Q: The target is a DUF2889 domain-containing protein from Pseudomonadota: MSAANILPGFRRRFIVRPLPGRVESDVEDDYHCMGIILHHAHGVATRVEATMRRVPWTTCPGAAAVIQRTFTGVALAGFVQRGEKLSNCTHLFDLALLAAAHAYDDAPTVYDILVSDPVDDVVQAELRLGGRAVMAWTLSRGAFTAPDALAGMRLDQIGPWISGLGPAEREWARLLRWGTMLAHGRVVAFEKRTDKSRLPLGQCYTFQPETVPEARYVTGTTRDFNSGPGPLAGLDGSAPSAEQP

The starting minibinder is: SEEELDKILNKSPKEGYEYIKRVVDSGDETKIKEVADYLFRNQSLAKKIIKYVDKNELDSDVFGVLYIYFVKYN

This is the structural model for those sequences.
Amino acid sequence: MSAANILPGFRRRFIVRPLPGRVESDVEDDYHCMGIILHHAHGVATRVEATMRRVPWTTCPGAAAVIQRTFTGVALAGFVQRGEKLSNCTHLFDLALLAAAHAYDDAPTVYDILVSDPVDDVVQAELRLGGRAVMAWTLSRGAFTAPDALAGMRLDQIGPWISGLGPAEREWARLLRWGTMLAHGRVVAFEKRTDKSRLPLGQCYTFQPETVPEARYVTGTTRDFNSGPGPLAGLDGSAPSAEQP
Amino acid sequence: SEEELDKILNKSPKEGYEYIKRVVDSGDETKIKEVADYLFRNQSLAKKIIKYVDKNELDSDVFGVLYIYFVKYN
């Protein structure tokens, strides 16, 4: 039994389900809903399927072929060292890394991220694993104030700290850092304010030079999970049931 | 500089917006990154300027540009 997170903010959920010979890895947040199925045998990825359910650009679905090309034939243990993230949808890439890391787990992994809307320029970010808070940090005016180990640093400066964590905590920190970055879209209401002609190139699959000219923003794709069903509710992403007394 | 940004962006929502728009329209990636970093570290100020821009139906796409630059370089 876990307390519901009631702070208004950006919400992002991952569900990673190891199955015989495959892993189903899904993410949903304010801007995205997508998944992969990583098929594997003898420690090697044999096929990577992607489903782009809700994406902000008309060109994003093309990334499904790229993720399959990137990881098919690659040893699961080598996924974290695989380059080409910027050629891919970065969210599909992260789903692939999670799928490989959890391929042999006995049970699903469920991550819930909240990054609060700023109050007096203070932002709280939290990652829950199976409903239990396992990592949290606070920023004030873009600088960490908690935990003490990060005090005074900015998000772009914590890479060395992340690298020094144990394997599980590195995964948590990377997911929470990225969620903290993505949450800034709420400040500007990004879905209302897009002009691809002035955006930098090379950020992800859609922003490659050959793809950007065809990209069009898809209206109505942003969600606010602070009311109604949470991320991935339609995929039976339920947390473990609380035992009845 | 951060001191110059602080002065310009806090003068008024109108003057802050005019500066942001000049920077984004210039295409100077170094300045765009600098402005984006400052605004996303000072989100209450960003919200005040955005509210002014929305009320007056001005070019608000500049803030989407700032967000993407912020995400790319941080």

Where do they meet?

A: Binder helix 5 lies along a largely hydrophobic target surface including Trp178, Met181, Phe190 and Leu199, bordered by Arg193 and Arg198. Binder helices 3 and 4 reach target His184 and Val188. All structures and binding outcomes here are computed, not measured.

Q: The first round is p.Phe40Met, in helix 3, where binder Phe40 rests against target His184 and Val188. Is predicted binding tighter, looser or the same?

A: Far looser, with no reliable pose. Flexible methionine probably cannot replace the ring's broad face.

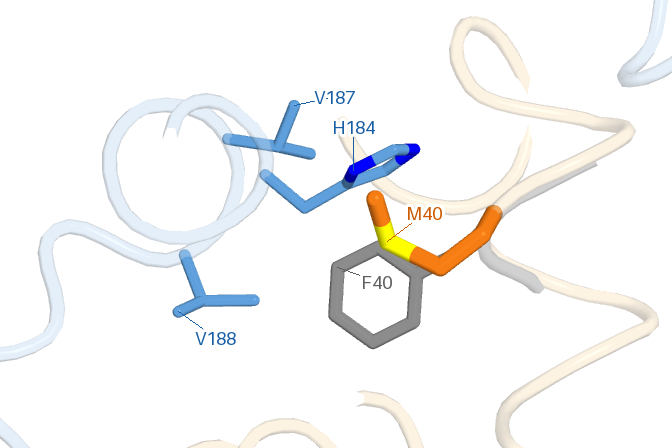
Mutation p.Phe40Met overlaid on the earlier pose, with the old side chain gray, the new orange, and target His184 and Val188 blue. Throughout, dashed lines are the polar contacts of just the one model drawn; the description keeps to bonds found in a majority of the models.

Q: Binder Ile68, in helix 5, touches target Phe190, Leu199 and Pro200. Tell me if p.Ile68Val compromises binding.

A: Yes, severely in the prediction, and placement becomes uncertain. Losing a carbon may leave this patch underfilled.

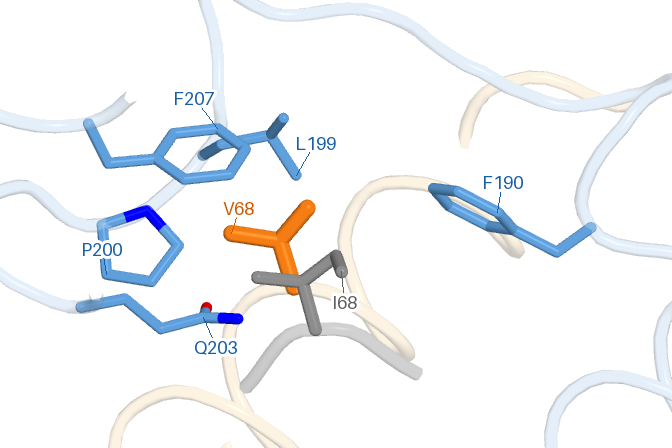
Mutation p.Ile68Val on the earlier pose, near target Phe190 and Leu199.

Q: Binder Gly64, in helix 5, shares a backbone hydrogen bond with target Arg193. Does p.Gly64Glu reduce the hold?

A: Yes, the predicted hold drops sharply, and no dependable pose emerges. A charge may be poorly tolerated beside target Phe190.

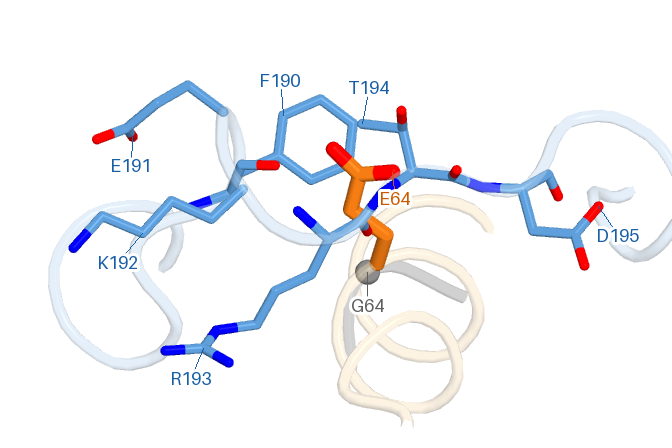
Mutation p.Gly64Glu on the earlier pose, near target Phe190 and Arg193.

Q: Further along, binder Phe70 meets target Met181 and His184. What is expected of p.Phe70Ile?

A: Likely much impaired binding, without a convincing pose. Isoleucine may lack the ring's reach.

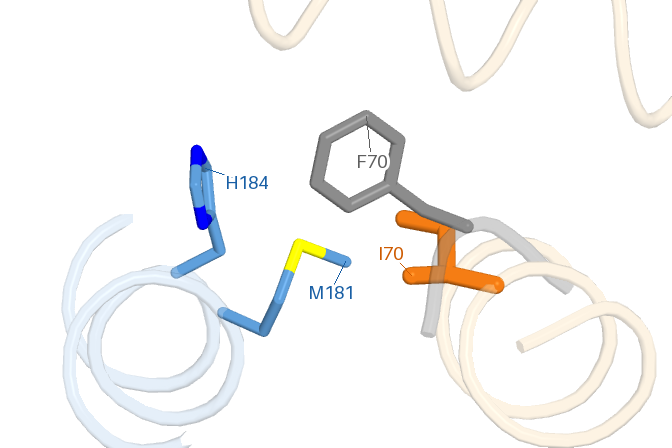
Mutation p.Phe70Ile on the earlier pose, near target Met181 and His184.

Q: Binder Val71 leans on target Trp178. What is the verdict on p.Val71Ile?

A: Far looser predicted binding, with the arrangement unresolved. The extra carbon may crowd a snug contact.

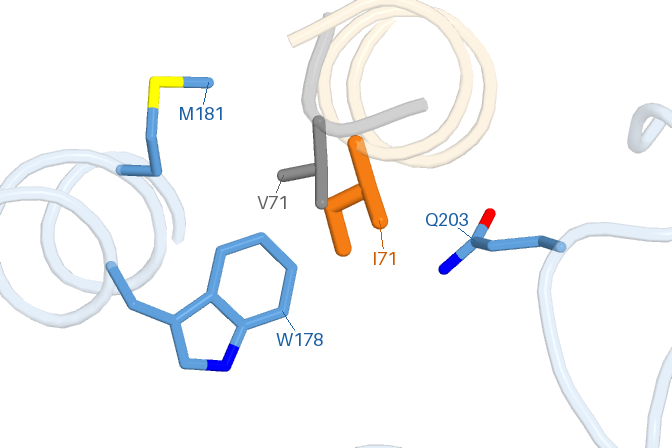
Mutation p.Val71Ile on the earlier pose, near target Trp178.

Q: Does p.Ile68Leu, at the contact with target Phe190, Leu199 and Pro200, compromise binding?

A: Yes, badly in the model, which finds no trustworthy pose. Leucine matches isoleucine in size, so shape seems to matter.

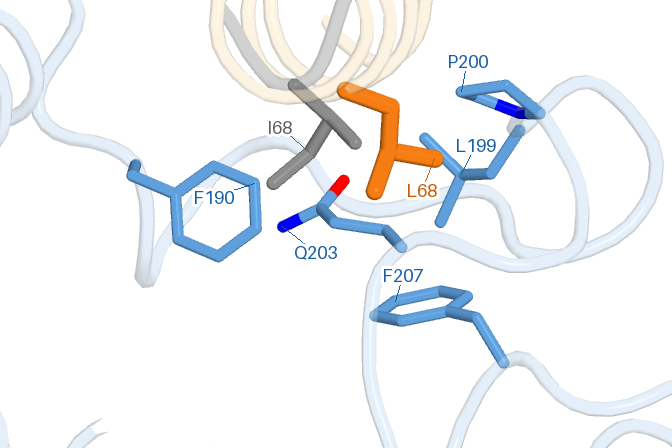
Mutation p.Ile68Leu on the earlier pose, near target Leu199 and Pro200.

Q: Does p.Phe70Ser, replacing the ring against target Met181 and His184, weaken the hold?

A: Yes, the predicted hold is far weaker and the pose uncertain. Small, polar serine presumably forfeits the hydrophobic packing. The starting design remains the best so far.

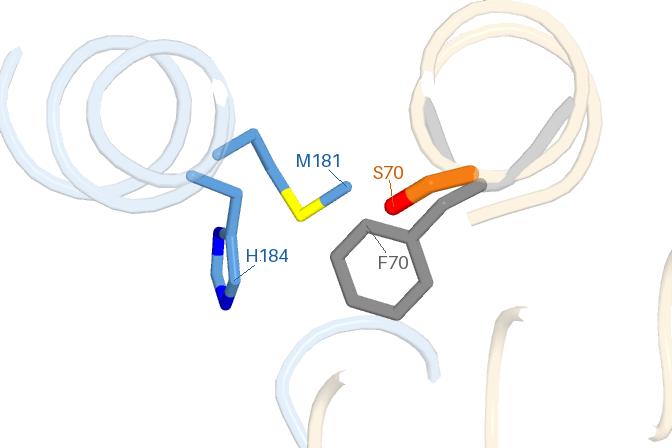
Mutation p.Phe70Ser on the earlier pose, near target Met181 and His184.

Q: Binder Ile50, in helix 4, touches target Val188. Report the expected outcome of p.Ile50Glu.

A: Likely improved, so it is kept. Glu50 still touches Val188. Binder Asp61 gains a salt bridge to target Arg198 and binder Arg41 reaches target Arg154, but binder Asp54 loses its bridge to target Arg193. These mixed changes don't clearly explain the gain.

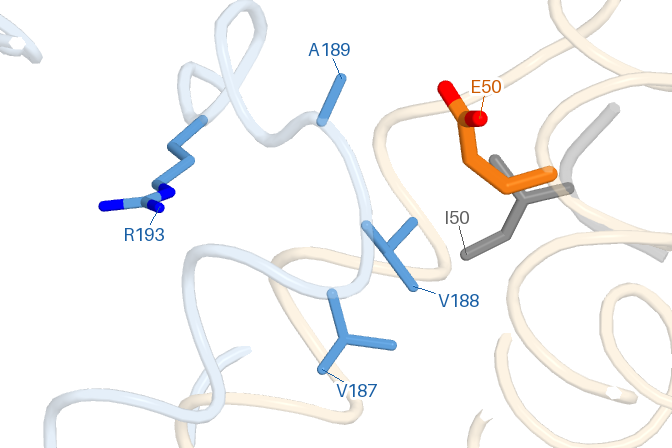
Mutation p.Ile50Glu near target Val188 and Arg193.

Q: Binder Gly64 now only grazes target Phe190, Arg193 and Leu199. Is p.Gly64Phe tighter, looser or the same?

A: Tighter, by prediction, and it is carried forward. The ring nestles against those residues and target Trp57. It probably fills a hydrophobic space that glycine leaves empty and glutamate suits poorly.

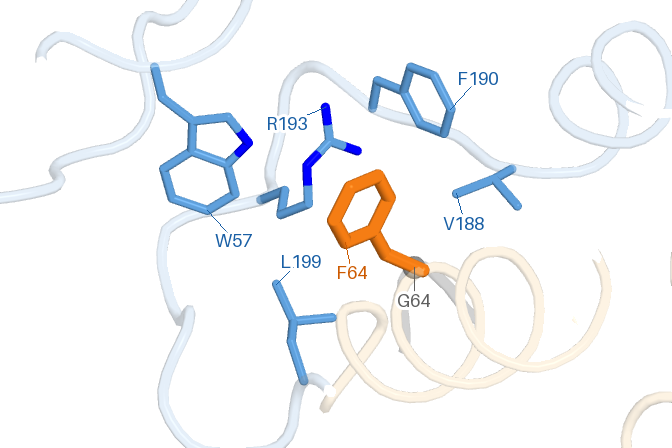
Mutation p.Gly64Phe near target Trp57, Phe190 and Leu199.

Q: Binder Ala46, in helix 4, just brushes target Val187. Tell me if p.Ala46Glu compromises binding.

A: No, predicted binding is about the same, and the mutation is not kept. Glu46 hydrogen-bonds to target His184 and contacts Val187, perhaps only repaying the cost of shedding water.

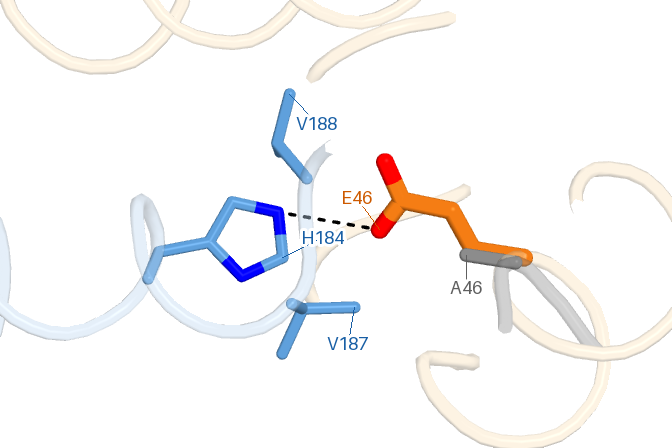
Mutation p.Ala46Glu near target His184 and Val187.

Q: Binder Lys72, late in helix 5, touches target Pro200 and Gln203 and hydrogen-bonds to the Leu201 backbone. Does p.Lys72Phe reduce the hold?

A: Yes, the modelled hold is reduced. The ring meets target Gln203, Cys204 and Phe207, which apparently doesn't make up for losing lysine's charged, hydrogen-bonding tip.

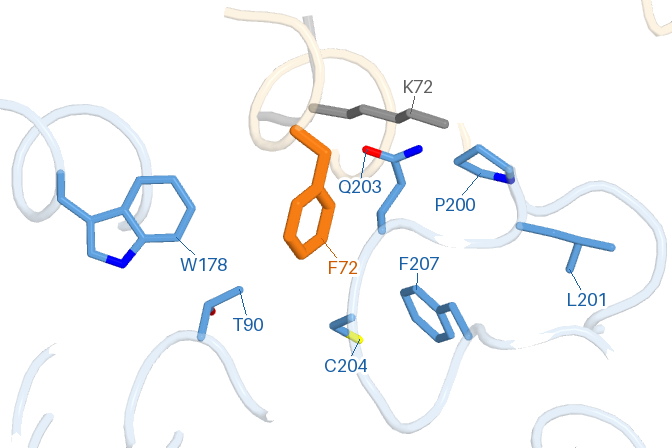
Mutation p.Lys72Phe near target Gln203, Cys204 and Phe207.

Q: Binder Asp61 touches target Arg193 and bonds to the Asp195 backbone, while binder Ile68 and Lys72 both contact target Pro200 and Gln203. What is expected of p.Asp61Ser/p.Ile68Met/p.Lys72Phe?

A: Likely impaired relative to the best design so far. Ser61 hydrogen-bonds to target Arg198, and Met68 and Phe72 both reach target Phe207. Phe72 may be responsible, since it hurts alone, but the others' effects cannot be separated.

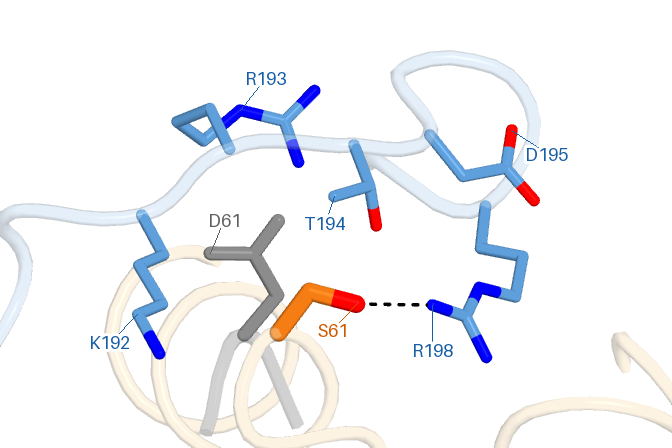
Mutation p.Asp61Ser near target Asp195 and Arg198.

Q: Binder Ala46 and Glu50 skim target Val187, and binder Ile68 meets target Leu199, Pro200 and Gln203. Give a verdict on p.Ala46Glu/p.Glu50Ile/p.Ile68Met.

A: Tighter in the prediction, making this the best design so far. Glu46 hydrogen-bonds to target His184, the restored Ile50 sits against target Val188, and Met68 spans target Leu199, Pro200 and Phe207. Binder Asp54 regains its salt bridge. Unbranched methionine may fit where valine and leucine don't, but no single mutation can take the credit.

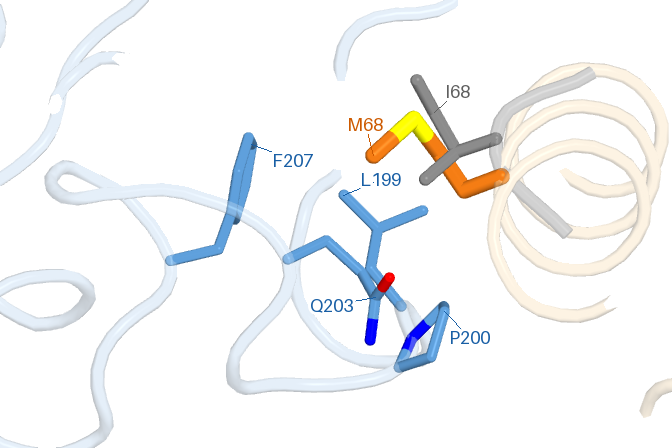
Mutation p.Ile68Met near target Leu199, Pro200 and Phe207.

Q: Does p.Glu46Arg, replacing that hydrogen-bond partner of target His184, compromise binding?

A: Yes, predicted binding suffers greatly. Arg46 touches target Val187, the hydrogen bond disappears and the binder shifts, costing its Phe40 and Gln43 some contacts. A long, positive side chain seems ill suited here.

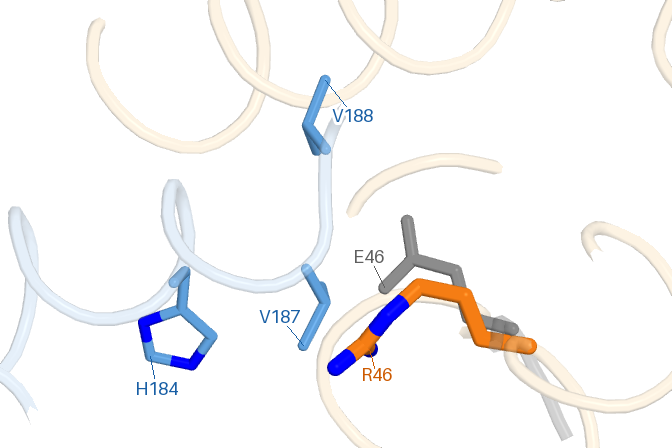
Mutation p.Glu46Arg near target His184 and Val187.

Q: Binder Arg41, in helix 3, lies against target Arg141, Gly142 and Arg154, close to the last one's positive charge. Does p.Arg41Gln loosen the hold?

A: No, the predicted hold is essentially unaffected, and Arg41 stays. Glutamine makes the same contacts, suggesting that the charge matters little.

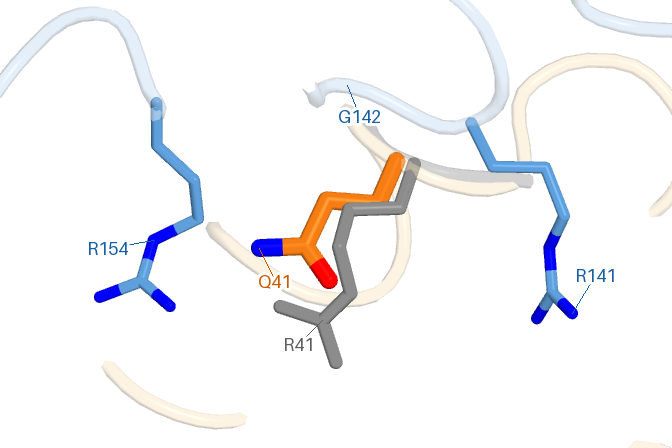
Mutation p.Arg41Gln near target Arg141, Gly142 and Arg154.

Q: Binder Lys72 now touches just target Gln203. Report the expected outcome of p.Lys72Glu.

A: Likely much impaired. Glu72 still touches Gln203, so that contact doesn't explain it. Together with the phenylalanine result, it suggests a preference for positive charge.

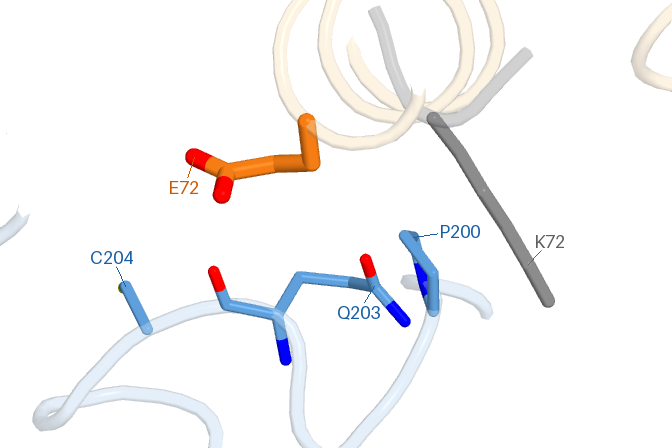
Mutation p.Lys72Glu near target Pro200 and Gln203.

Q: Back at binder Arg41, beside target Arg141, Gly142 and Arg154, is p.Arg41Leu tighter, looser or the same?

A: Looser, as modelled. Leucine keeps the other contacts but misses Arg154. This polar edge may prefer a longer side chain with a polar tip.

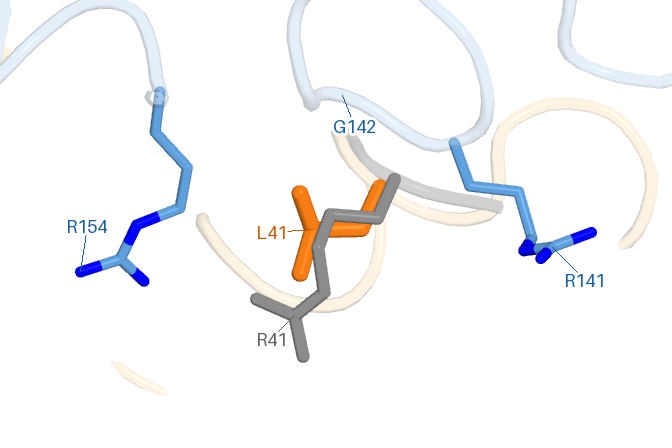
Mutation p.Arg41Leu near target Arg141, Gly142 and Arg154.

Q: Binder Phe64 sits among target Trp57, Phe190, Arg193, Thr194 and Leu199. Tell me if p.Phe64Tyr compromises binding.

A: No, predicted binding is about equal, and Phe64 stays. Tyrosine retains those contacts except Thr194, so the ring is probably what counts.

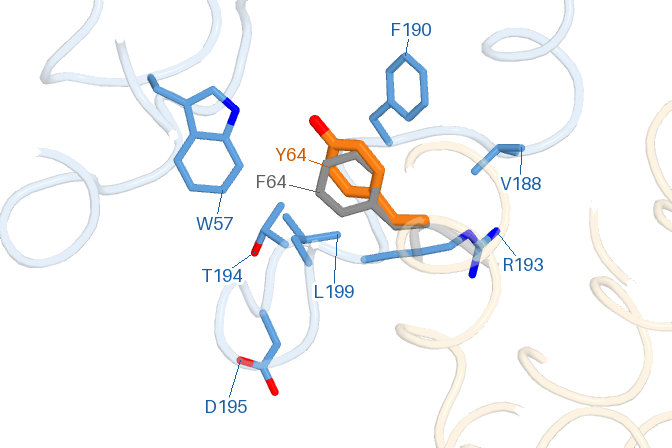
Mutation p.Phe64Tyr near target Trp57, Phe190 and Leu199.

Q: Which design is best overall?

A: The one from round thirteen: SEEELDKILNKSPKEGYEYIKRVVDSGDETKIKEVADYLFRNQSLEKKIIKYVDKNELDSDVFFVLYMYFVKYN

It differs from the start by p.Ala46Glu/p.Gly64Phe/p.Ile68Met and is predicted to bind far better, with a confidently modelled interface.

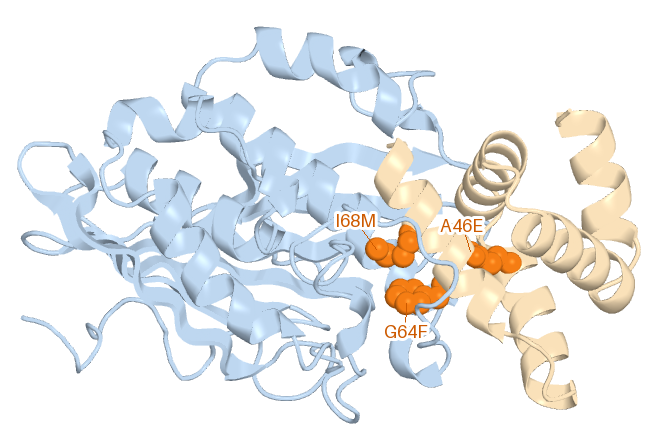
The final complex, with the target pale blue, the binder pale orange and side chains changed from the start as orange spheres.

Q: What does this target want from a binder?

A: The predictions favor a closely fitted hydrophobic face on binder helix 5: an aromatic ring at 64, phenylalanine at 70 and valine at 71, supported by Phe40 in helix 3. Methionine at 68 does well in combination with Glu46 and Ile50. Around that core, they favor lysine at 72 and arginine or glutamine at 41. Binder Asp25, Asp54 and Asp59 form salt bridges with the target's bordering arginines, though no round tests them.

The predictions disfavor methionine at 40, isoleucine or serine at 70, leucine at 41, arginine at 46, glutamate at 64, and glutamate or phenylalanine at 72. Even conservative swaps, such as valine or leucine at 68 and isoleucine at 71, are predicted to cost the starting design heavily.